# Reading a nanobody interface on thioredoxin, swap by swap

Target, thioredoxin: MKVEILGTGCPKCKKTYENAEKAIKELGIEAELVKVYDSIEIAKRGVFETPALAIDGEIKIAGRVPSVEEIKELLGGKK

Starting binder, a 120-residue nanobody (VHH): EVQLVESGGGLVQAGGSLRLSCAASGFTVTAYSETWYRQAPGKEREWVAAIPYNGITFYADSVKGRFTISRDNSKNTVYLQMNSLKPEDTAVYYCNVELKDSNGYVRSYWGQGTQVTVSS

Backbone model:
Amino acid sequence: MKVEILGTGCPKCKKTYENAEKAIKELGIEAELVKVYDSIEIAKRGVFETPALAIDGEIKIAGRVPSVEEIKELLGGKK
Amino acid sequence: EVQLVESGGGLVQAGGSLRLSCAASGFTVTAYSETWYRQAPGKEREWVAAIPYNGITFYADSVKGRFTISRDNSKNTVYLQMNSLKPEDTAVYYCNVELKDSNGYVRSYWGQGTQVTVSS
Repeated sequence: MKVEILGTGCPKCKKTYENAEKAIKELGIEAELVKVYDSIEIAKRGVFETPALAIDGEIKIAGRVPSVEEIKELLGGKK
Repeated sequence: EVQLVESGGGLVQAGGSLRLSCAASGFTVTAYSETWYRQAPGKEREWVAAIPYNGITFYADSVKGRFTISRDNSKNTVYLQMNSLKPEDTAVYYCNVELKDSNGYVRSYWGQGTQVTVSS
């Protein structure tokens, strides 16, 4: 599982990364958490409002900081 | 309800041109991003071109200089002008629209696809 935080390092982007890191830890799953800084790559993904969160290559949230609980729901911690 | 209608595909000789259209309806917000993909038989779907809502265009290296993506916001339609077509451009071409709701969630919608066949 790959979780991408798309953004150029703004405070909201940092908070999103922190929330994603916490969500992964609380679920106890193995996930690769990465930052995508390159503005051209971000734009190619169709993202113009950062921060954005992608899971396995699909953009799930853009333009705001998702809560830890929202990210846990997106990661599929339910059966 | 979001609906995407692709058109403009067909059979064309190598070196020829086609113009694909993706007409979108059923949404009340500006599309966040509109993207063309293609898939040839037995191959994975390939990203071709994108025109995000700000109008800056992006192209795959394989189509740069030959394909042009554009958008007519008054008609809510995106076009893919394909020039200097080659047999390797043969594929089903898909329009993809990403919409962001007021809560920031992103939903992806796809058209049914339009066949482009380039004969040598």

Residues are numbered sequentially along each chain, not by an antibody scheme. All structures and binding outcomes here were computed, and none was checked by experiment.

The site on thioredoxin included a helix end (Ala43 to Arg45), a loop (Gly46 to Glu49), a strand and the following loop (Glu58 to Arg64), and Glu70, Leu74 and Lys79 near the C-terminus.

In the starting nanobody, CDR1 Tyr32 hydrogen-bonded to the backbone of target Phe48 and Glu49, while Ser33 lay against Gly46. From CDR2, Pro52, Tyr53 and Asn54 gathered around target Phe48, and Phe58 rested on Ala43 and Lys44. CDR3 reached from target Glu49 along the strand to Arg64 and Glu70.

A script chose the swaps, all in the nanobody. Each variant was built on the current lead, initially the starting design, and compared with it.

## F58D and K100I

F58D with K100I was expected to weaken binding. Binder Phe58 had packed on target Ala43 and Lys44, while binder Lys100 had formed a salt bridge with Glu49 and touched Ala62. The variant could not be placed reliably, so its contacts were unknown. Aspartate lacks the ring and isoleucine the charge, and either loss could have mattered.

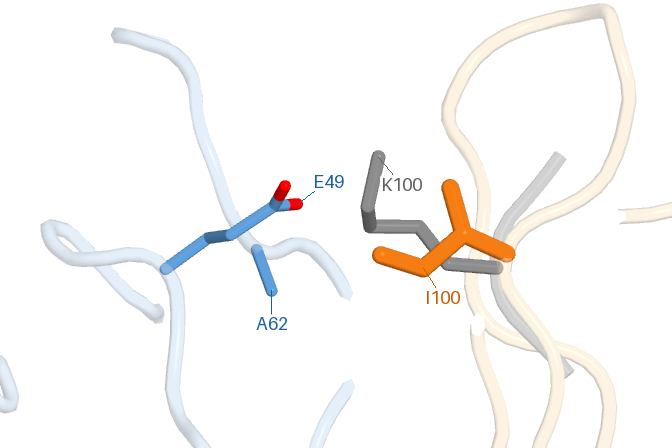
K100I laid onto the earlier pose near target Glu49 and Ala62, with the old side chain gray, the new one orange and target residues blue. These views use one predicted model apiece and draw its polar contacts as dashes; the text goes by what most predictions agree on, which may be fewer bonds.

## K100G and G104L

The K100G and G104L variant was judged worse in predicted binding, and gave no dependable pose. Glycine at 100 left nothing to pair with target Glu49. Binder Gly104 had shared a backbone hydrogen bond with target Ala62, and whether leucine preserved it was unknown.

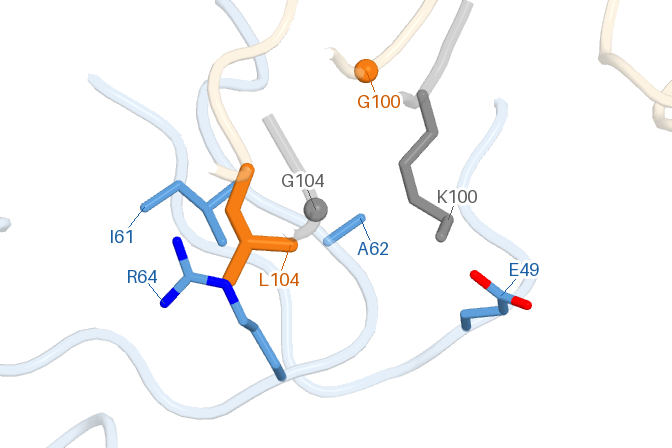
G104L and K100G laid onto the earlier pose, with target Glu49, Ile61, Ala62 and Arg64.

## Y32Q and K100Y

With Y32Q and K100Y, the predicted outcome was a decline. Both original residues had engaged target Glu49, Tyr32 through its backbone and Lys100 through its charge. No convincing complex emerged. Every replacement of Lys100 so far had fared poorly, suggesting that the salt bridge mattered, though each had come with another swap.

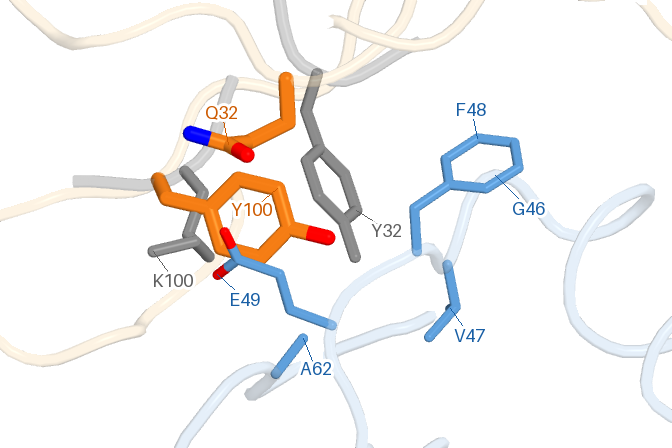
K100Y and Y32Q beside the target's Gly46 to Glu49 loop and Ala62.

## G104I and Y105I

Owing to G104I and Y105I, the modelled complex weakened, and its arrangement became uncertain. Binder Tyr105 had laid its ring on target Ile61 and hydrogen-bonded to Glu70. Isoleucine can offer nonpolar contact but has no hydroxyl. The effect of also placing a branched side chain at 104 could not be separated out.

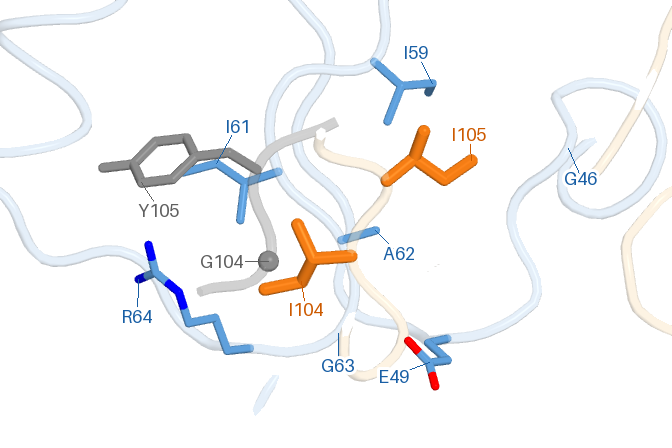
G104I and Y105I laid onto the earlier pose, near target Ile59, Ile61, Ala62 and Arg64.

## I56R and E98K

I56R with E98K was expected to improve binding greatly, and the variant became the current lead. Binder Glu98 had only grazed target Arg45 and Gly46. Lys98 hydrogen-bonded to the Arg45 backbone and packed against Gly46 and Ile59. Backbone carbonyls exposed at the end of a helix suit a lysine's ammonium group better than a carboxylate. Position 56 made no lasting contact with either side chain, so E98K was the likelier contributor, although it was not tested alone.

The surroundings shifted too. Binder Tyr37, in the framework, gained a hydrogen bond to the target Lys44 backbone. Binder Ser33 and Phe58 came to rest on target Phe48, with Phe58 leaving Ala43 and Lys44, while binder Tyr53 moved off Phe48.

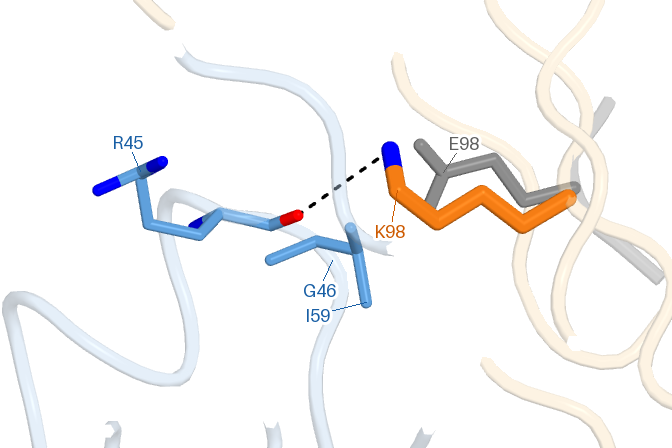
E98K with target Arg45, Gly46 and Ile59.

## Y32F and Y105L

Against the new lead, predicted binding for Y32F with Y105L was judged worse. Binder Phe32 packed on target Val47, Phe48, Glu49 and Ala62, but lacked the tyrosine's hydrogen bonds to the loop backbone. Binder Leu105 merely brushed target Lys60 and Ile61 and lost the bond to Glu70. The wider packing at 32 apparently did not make up for these losses.

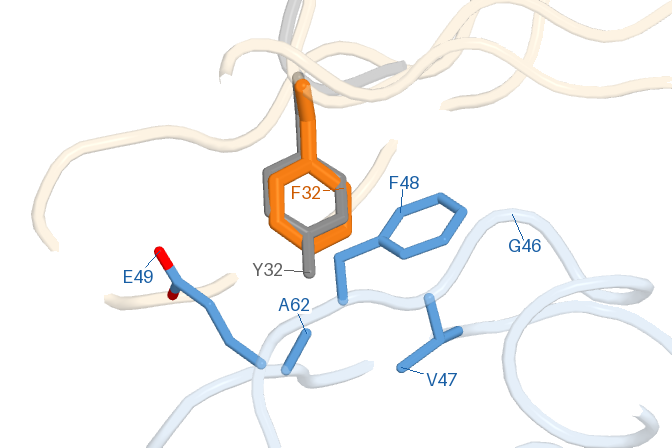
Y32F beside target Gly46 to Glu49 and Ala62.

## P52L and Y105N

For P52L and Y105N, the computed outcome was a steep decline. Binder Leu52 kept the proline's contact with target Phe48 and added Gly46, but binder Ser33 and Phe58 lost their hold on Phe48, perhaps crowded out. Binder Tyr32 also stopped packing on Glu49. The shorter Asn105 hydrogen-bonded to target Arg64, giving up both Ile61 and Glu70.

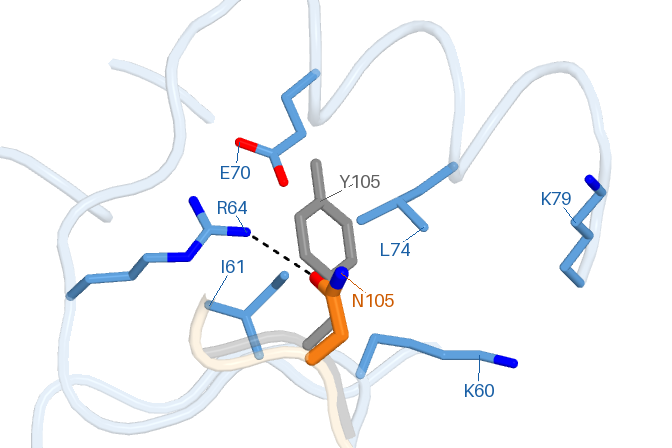
Y105N among target Lys60, Ile61, Arg64, Glu70 and Leu74.

## Y53D and N103Y

After Y53D and N103Y, the modelled complex held about as well as before, and the lead was retained. Binder Tyr53 had by now only skimmed target Glu49, and Asp53 made no regular contact. Position 103 bonded to target Arg64 through its own backbone, which tyrosine could do as readily as asparagine. Neither side chain appeared to carry much of the interface.

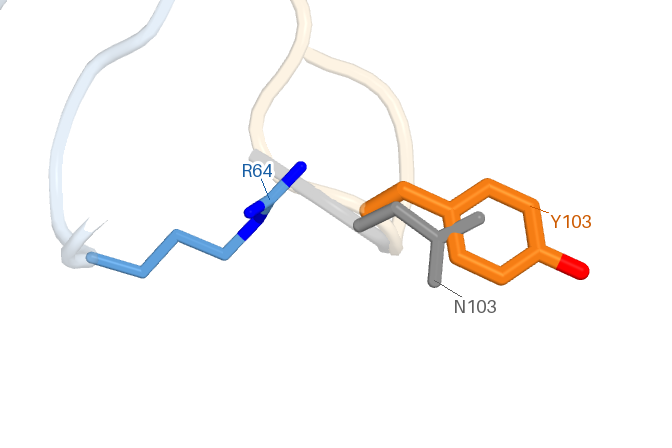
N103Y next to target Arg64.

## G104P and Y105F

G104P with Y105F was expected to weaken binding. Binder Pro104 kept the backbone bond to target Ala62 and added packing on Ile61 and Arg64. Binder Lys100 traded its packing on Ala62 for a backbone-directed hydrogen bond. Phe105 lay against target Ile61, Glu70 and Leu74 but could not hydrogen-bond to Glu70. The missing hydroxyl was a plausible cause, though proline's rigidity could also have contributed.

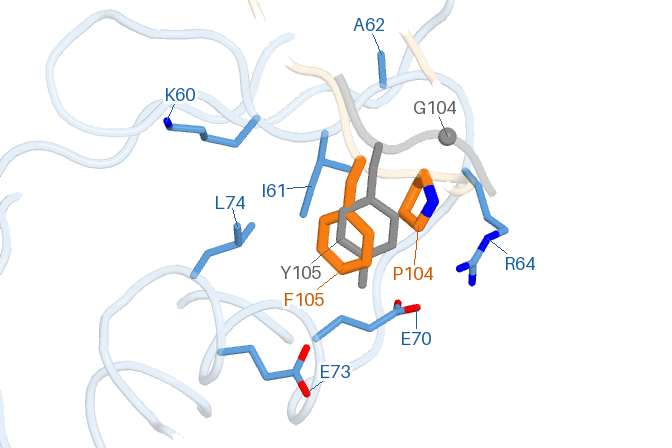
Y105F and G104P with target Ile61, Ala62, Arg64, Glu70 and Leu74.

## Y53K and G104D

The Y53K and G104D variant was judged better in predicted binding and took over as the current lead. Binder Asp104 kept the backbone bond to target Ala62, and also packed on Arg64 and formed a salt bridge with it. Position 104 therefore had room for a side chain, and an acid complemented the nearby arginine.

Binder Lys53 found no consistent partner, making Asp104 the more plausible source of the gain. Elsewhere, binder Lys100 gained a hydrogen bond to the Ala62 backbone, and Tyr32 stopped packing on target Phe48.

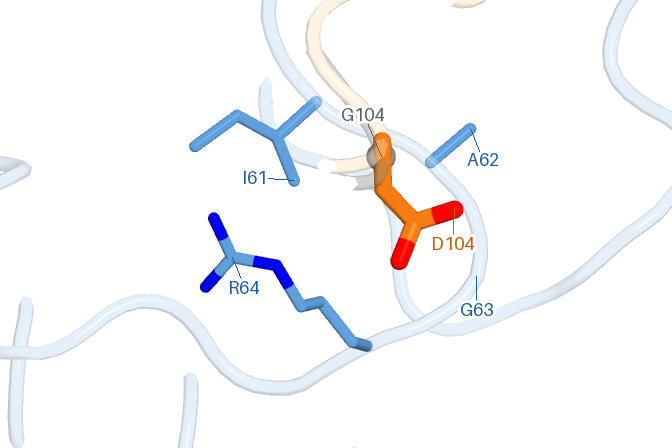
G104D beside target Ile61, Ala62, Gly63 and Arg64.

## Y32W and V106Q

Y32W and V106Q brought a large predicted decline, with no trustworthy pose. Binder Val106 had packed along target Ile59, Lys60 and Ile61 and shared a backbone hydrogen bond with Lys60. Valine favors strand geometry and nonpolar neighbors, so glutamine was probably a poorer match. Tryptophan at 32 also added bulk and removed the hydroxyl.

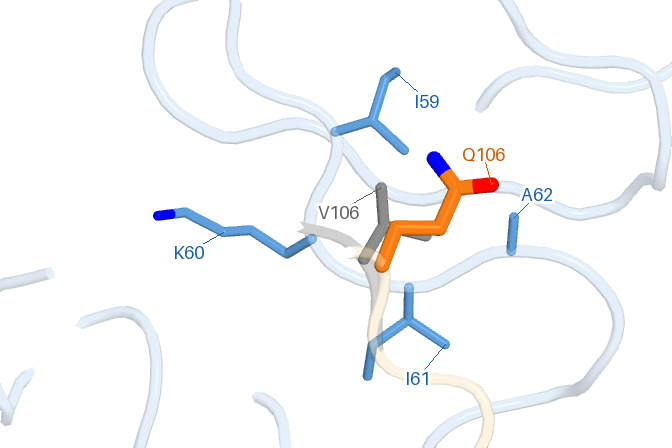
V106Q along the target strand from Ile59 to Ala62.

## Y32K and Y105Q

With Y32K and Y105Q, the modelled complex weakened sharply and could not be positioned with confidence. Binder Tyr32 had held the target's Phe48 and Glu49 backbone, while Tyr105 had covered Ile61 and Leu74 and bonded to Glu70. Lysine and glutamine can donate hydrogen bonds, but presumably could not replace a rigid ring that both packs and positions its donor.

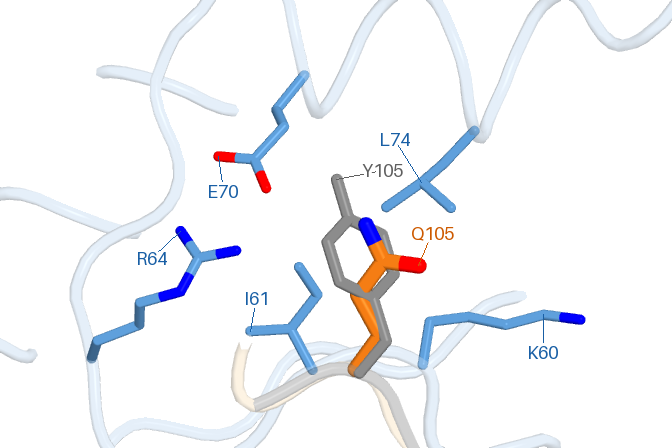
Y105Q near target Lys60, Ile61, Arg64, Glu70 and Leu74.

## N103Q and R107Y

N103Q with R107Y was expected to improve binding, and this variant became the current lead. Binder Gln103 made the same backbone bond to target Arg64 as asparagine had. Binder Arg107 had lacked a stable contact, and Tyr107 only just reached target Lys79. These contacts did not explain the gain.

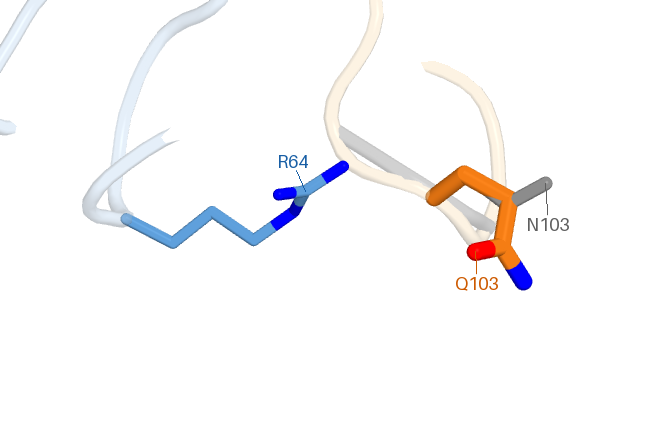
N103Q next to target Arg64.

## D104K and V106G

The D104K and V106G variant was judged far worse in predicted binding, with no credible pose. Lysine put a positive charge where binder Asp104 had paired with target Arg64. Glycine removed the side chain with which binder Val106 had covered target Ile59 to Ala62. Repulsion, lost packing and a looser CDR3 were all possible causes.

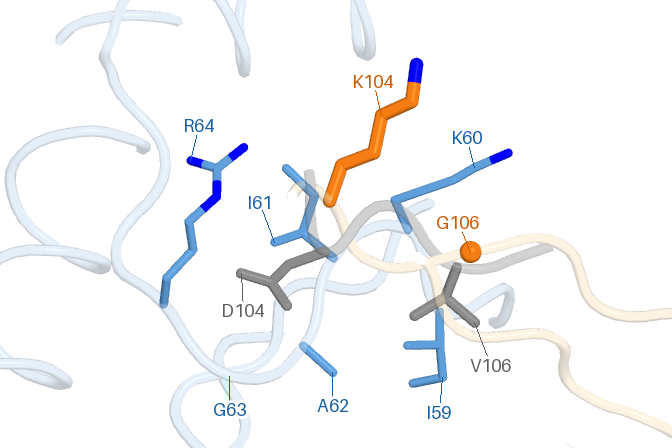
V106G and D104K laid onto the earlier pose, with target Ile59 to Arg64.

## S33N and Y107N

For S33N and Y107N, the computed outcome was a decline. Binder Asn33 still touched target Phe48 but lost the hydrogen bond that serine had by then formed to the Gly46 backbone. Neighboring Tyr32 lost its bonds to the target loop and its packing on Glu49, suggesting that the larger residue disturbed CDR1. Asn107 lost the faint contact with target Lys79. A new salt bridge from binder Lys53 to target Glu49 did not compensate.

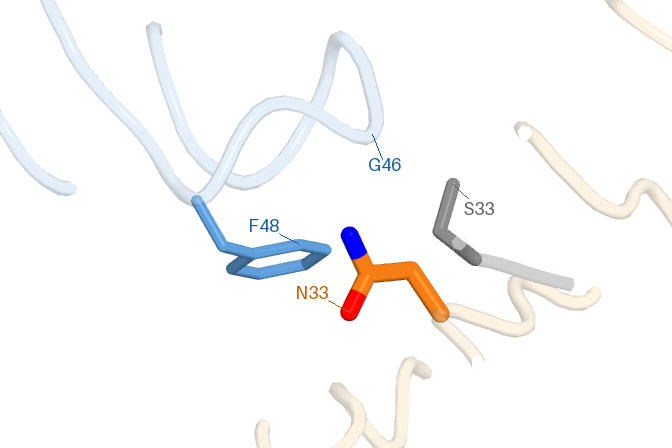
S33N with target Gly46 and Phe48.

## F58M and Y105E

Owing to F58M and Y105E, the modelled complex weakened greatly. Binder Met58 stayed on target Phe48 and added Ala43. Binder Glu105, however, lost target Ile61, Leu74 and Glu70, and scarcely reached Lys60. Binder Asp104 also lost its salt bridge to Arg64. An acid probably suited neither the nonpolar patch nor Glu70, though the methionine's share was unresolved.

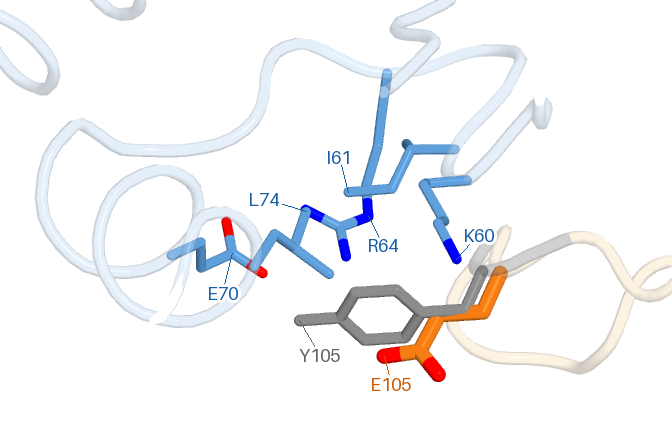
Y105E among target Lys60, Ile61, Arg64, Glu70 and Leu74.

## The resulting design

The best design overall carried Y53K, I56R, E98K, N103Q, G104D and R107Y. It was predicted to bind far better than the start, with moderate confidence in the modelled interface.

Its sequence: EVQLVESGGGLVQAGGSLRLSCAASGFTVTAYSETWYRQAPGKEREWVAAIPKNGRTFYADSVKGRFTISRDNSKNTVYLQMNSLKPEDTAVYYCNVKLKDSQDYVYSYWGQGTQVTVSS

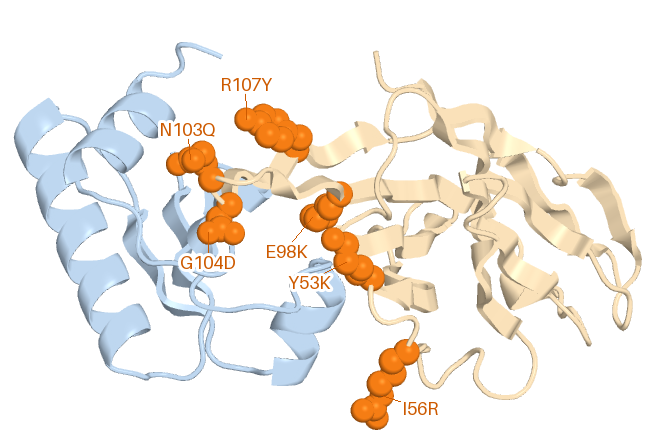
The whole complex, with thioredoxin pale blue, the nanobody pale orange and side chains that differ from the start as orange spheres.

## What this target wants from a binder

Because the swaps came in pairs, individual preferences remained inferences. The predictions favored a CDR3 that bonded backbone to backbone with target Lys60 and Ala62, with nonpolar Val106 against the strand. They also favored lysine at binder 98 for the Arg45 backbone, lysine at 100 for Glu49, and aspartate at 104 for Arg64.

Tyrosine was preferred at binder 32 and 105, where a ring could pack while its hydroxyl reached the target loop backbone or Glu70. Every variant replacing either was predicted to be worse. Target Phe48 was covered by a small Ser33, Pro52 and aromatic Phe58, while framework Tyr37 and Trp47 met target Lys44. Binder positions 53, 56, 103 and 107 showed little direct side-chain contribution.

The predictions argued against removing either tyrosine hydroxyl or the charge at 100, enlarging 33 or 52, putting a positive charge at 104 or an acid at 105, and making 106 polar or tiny.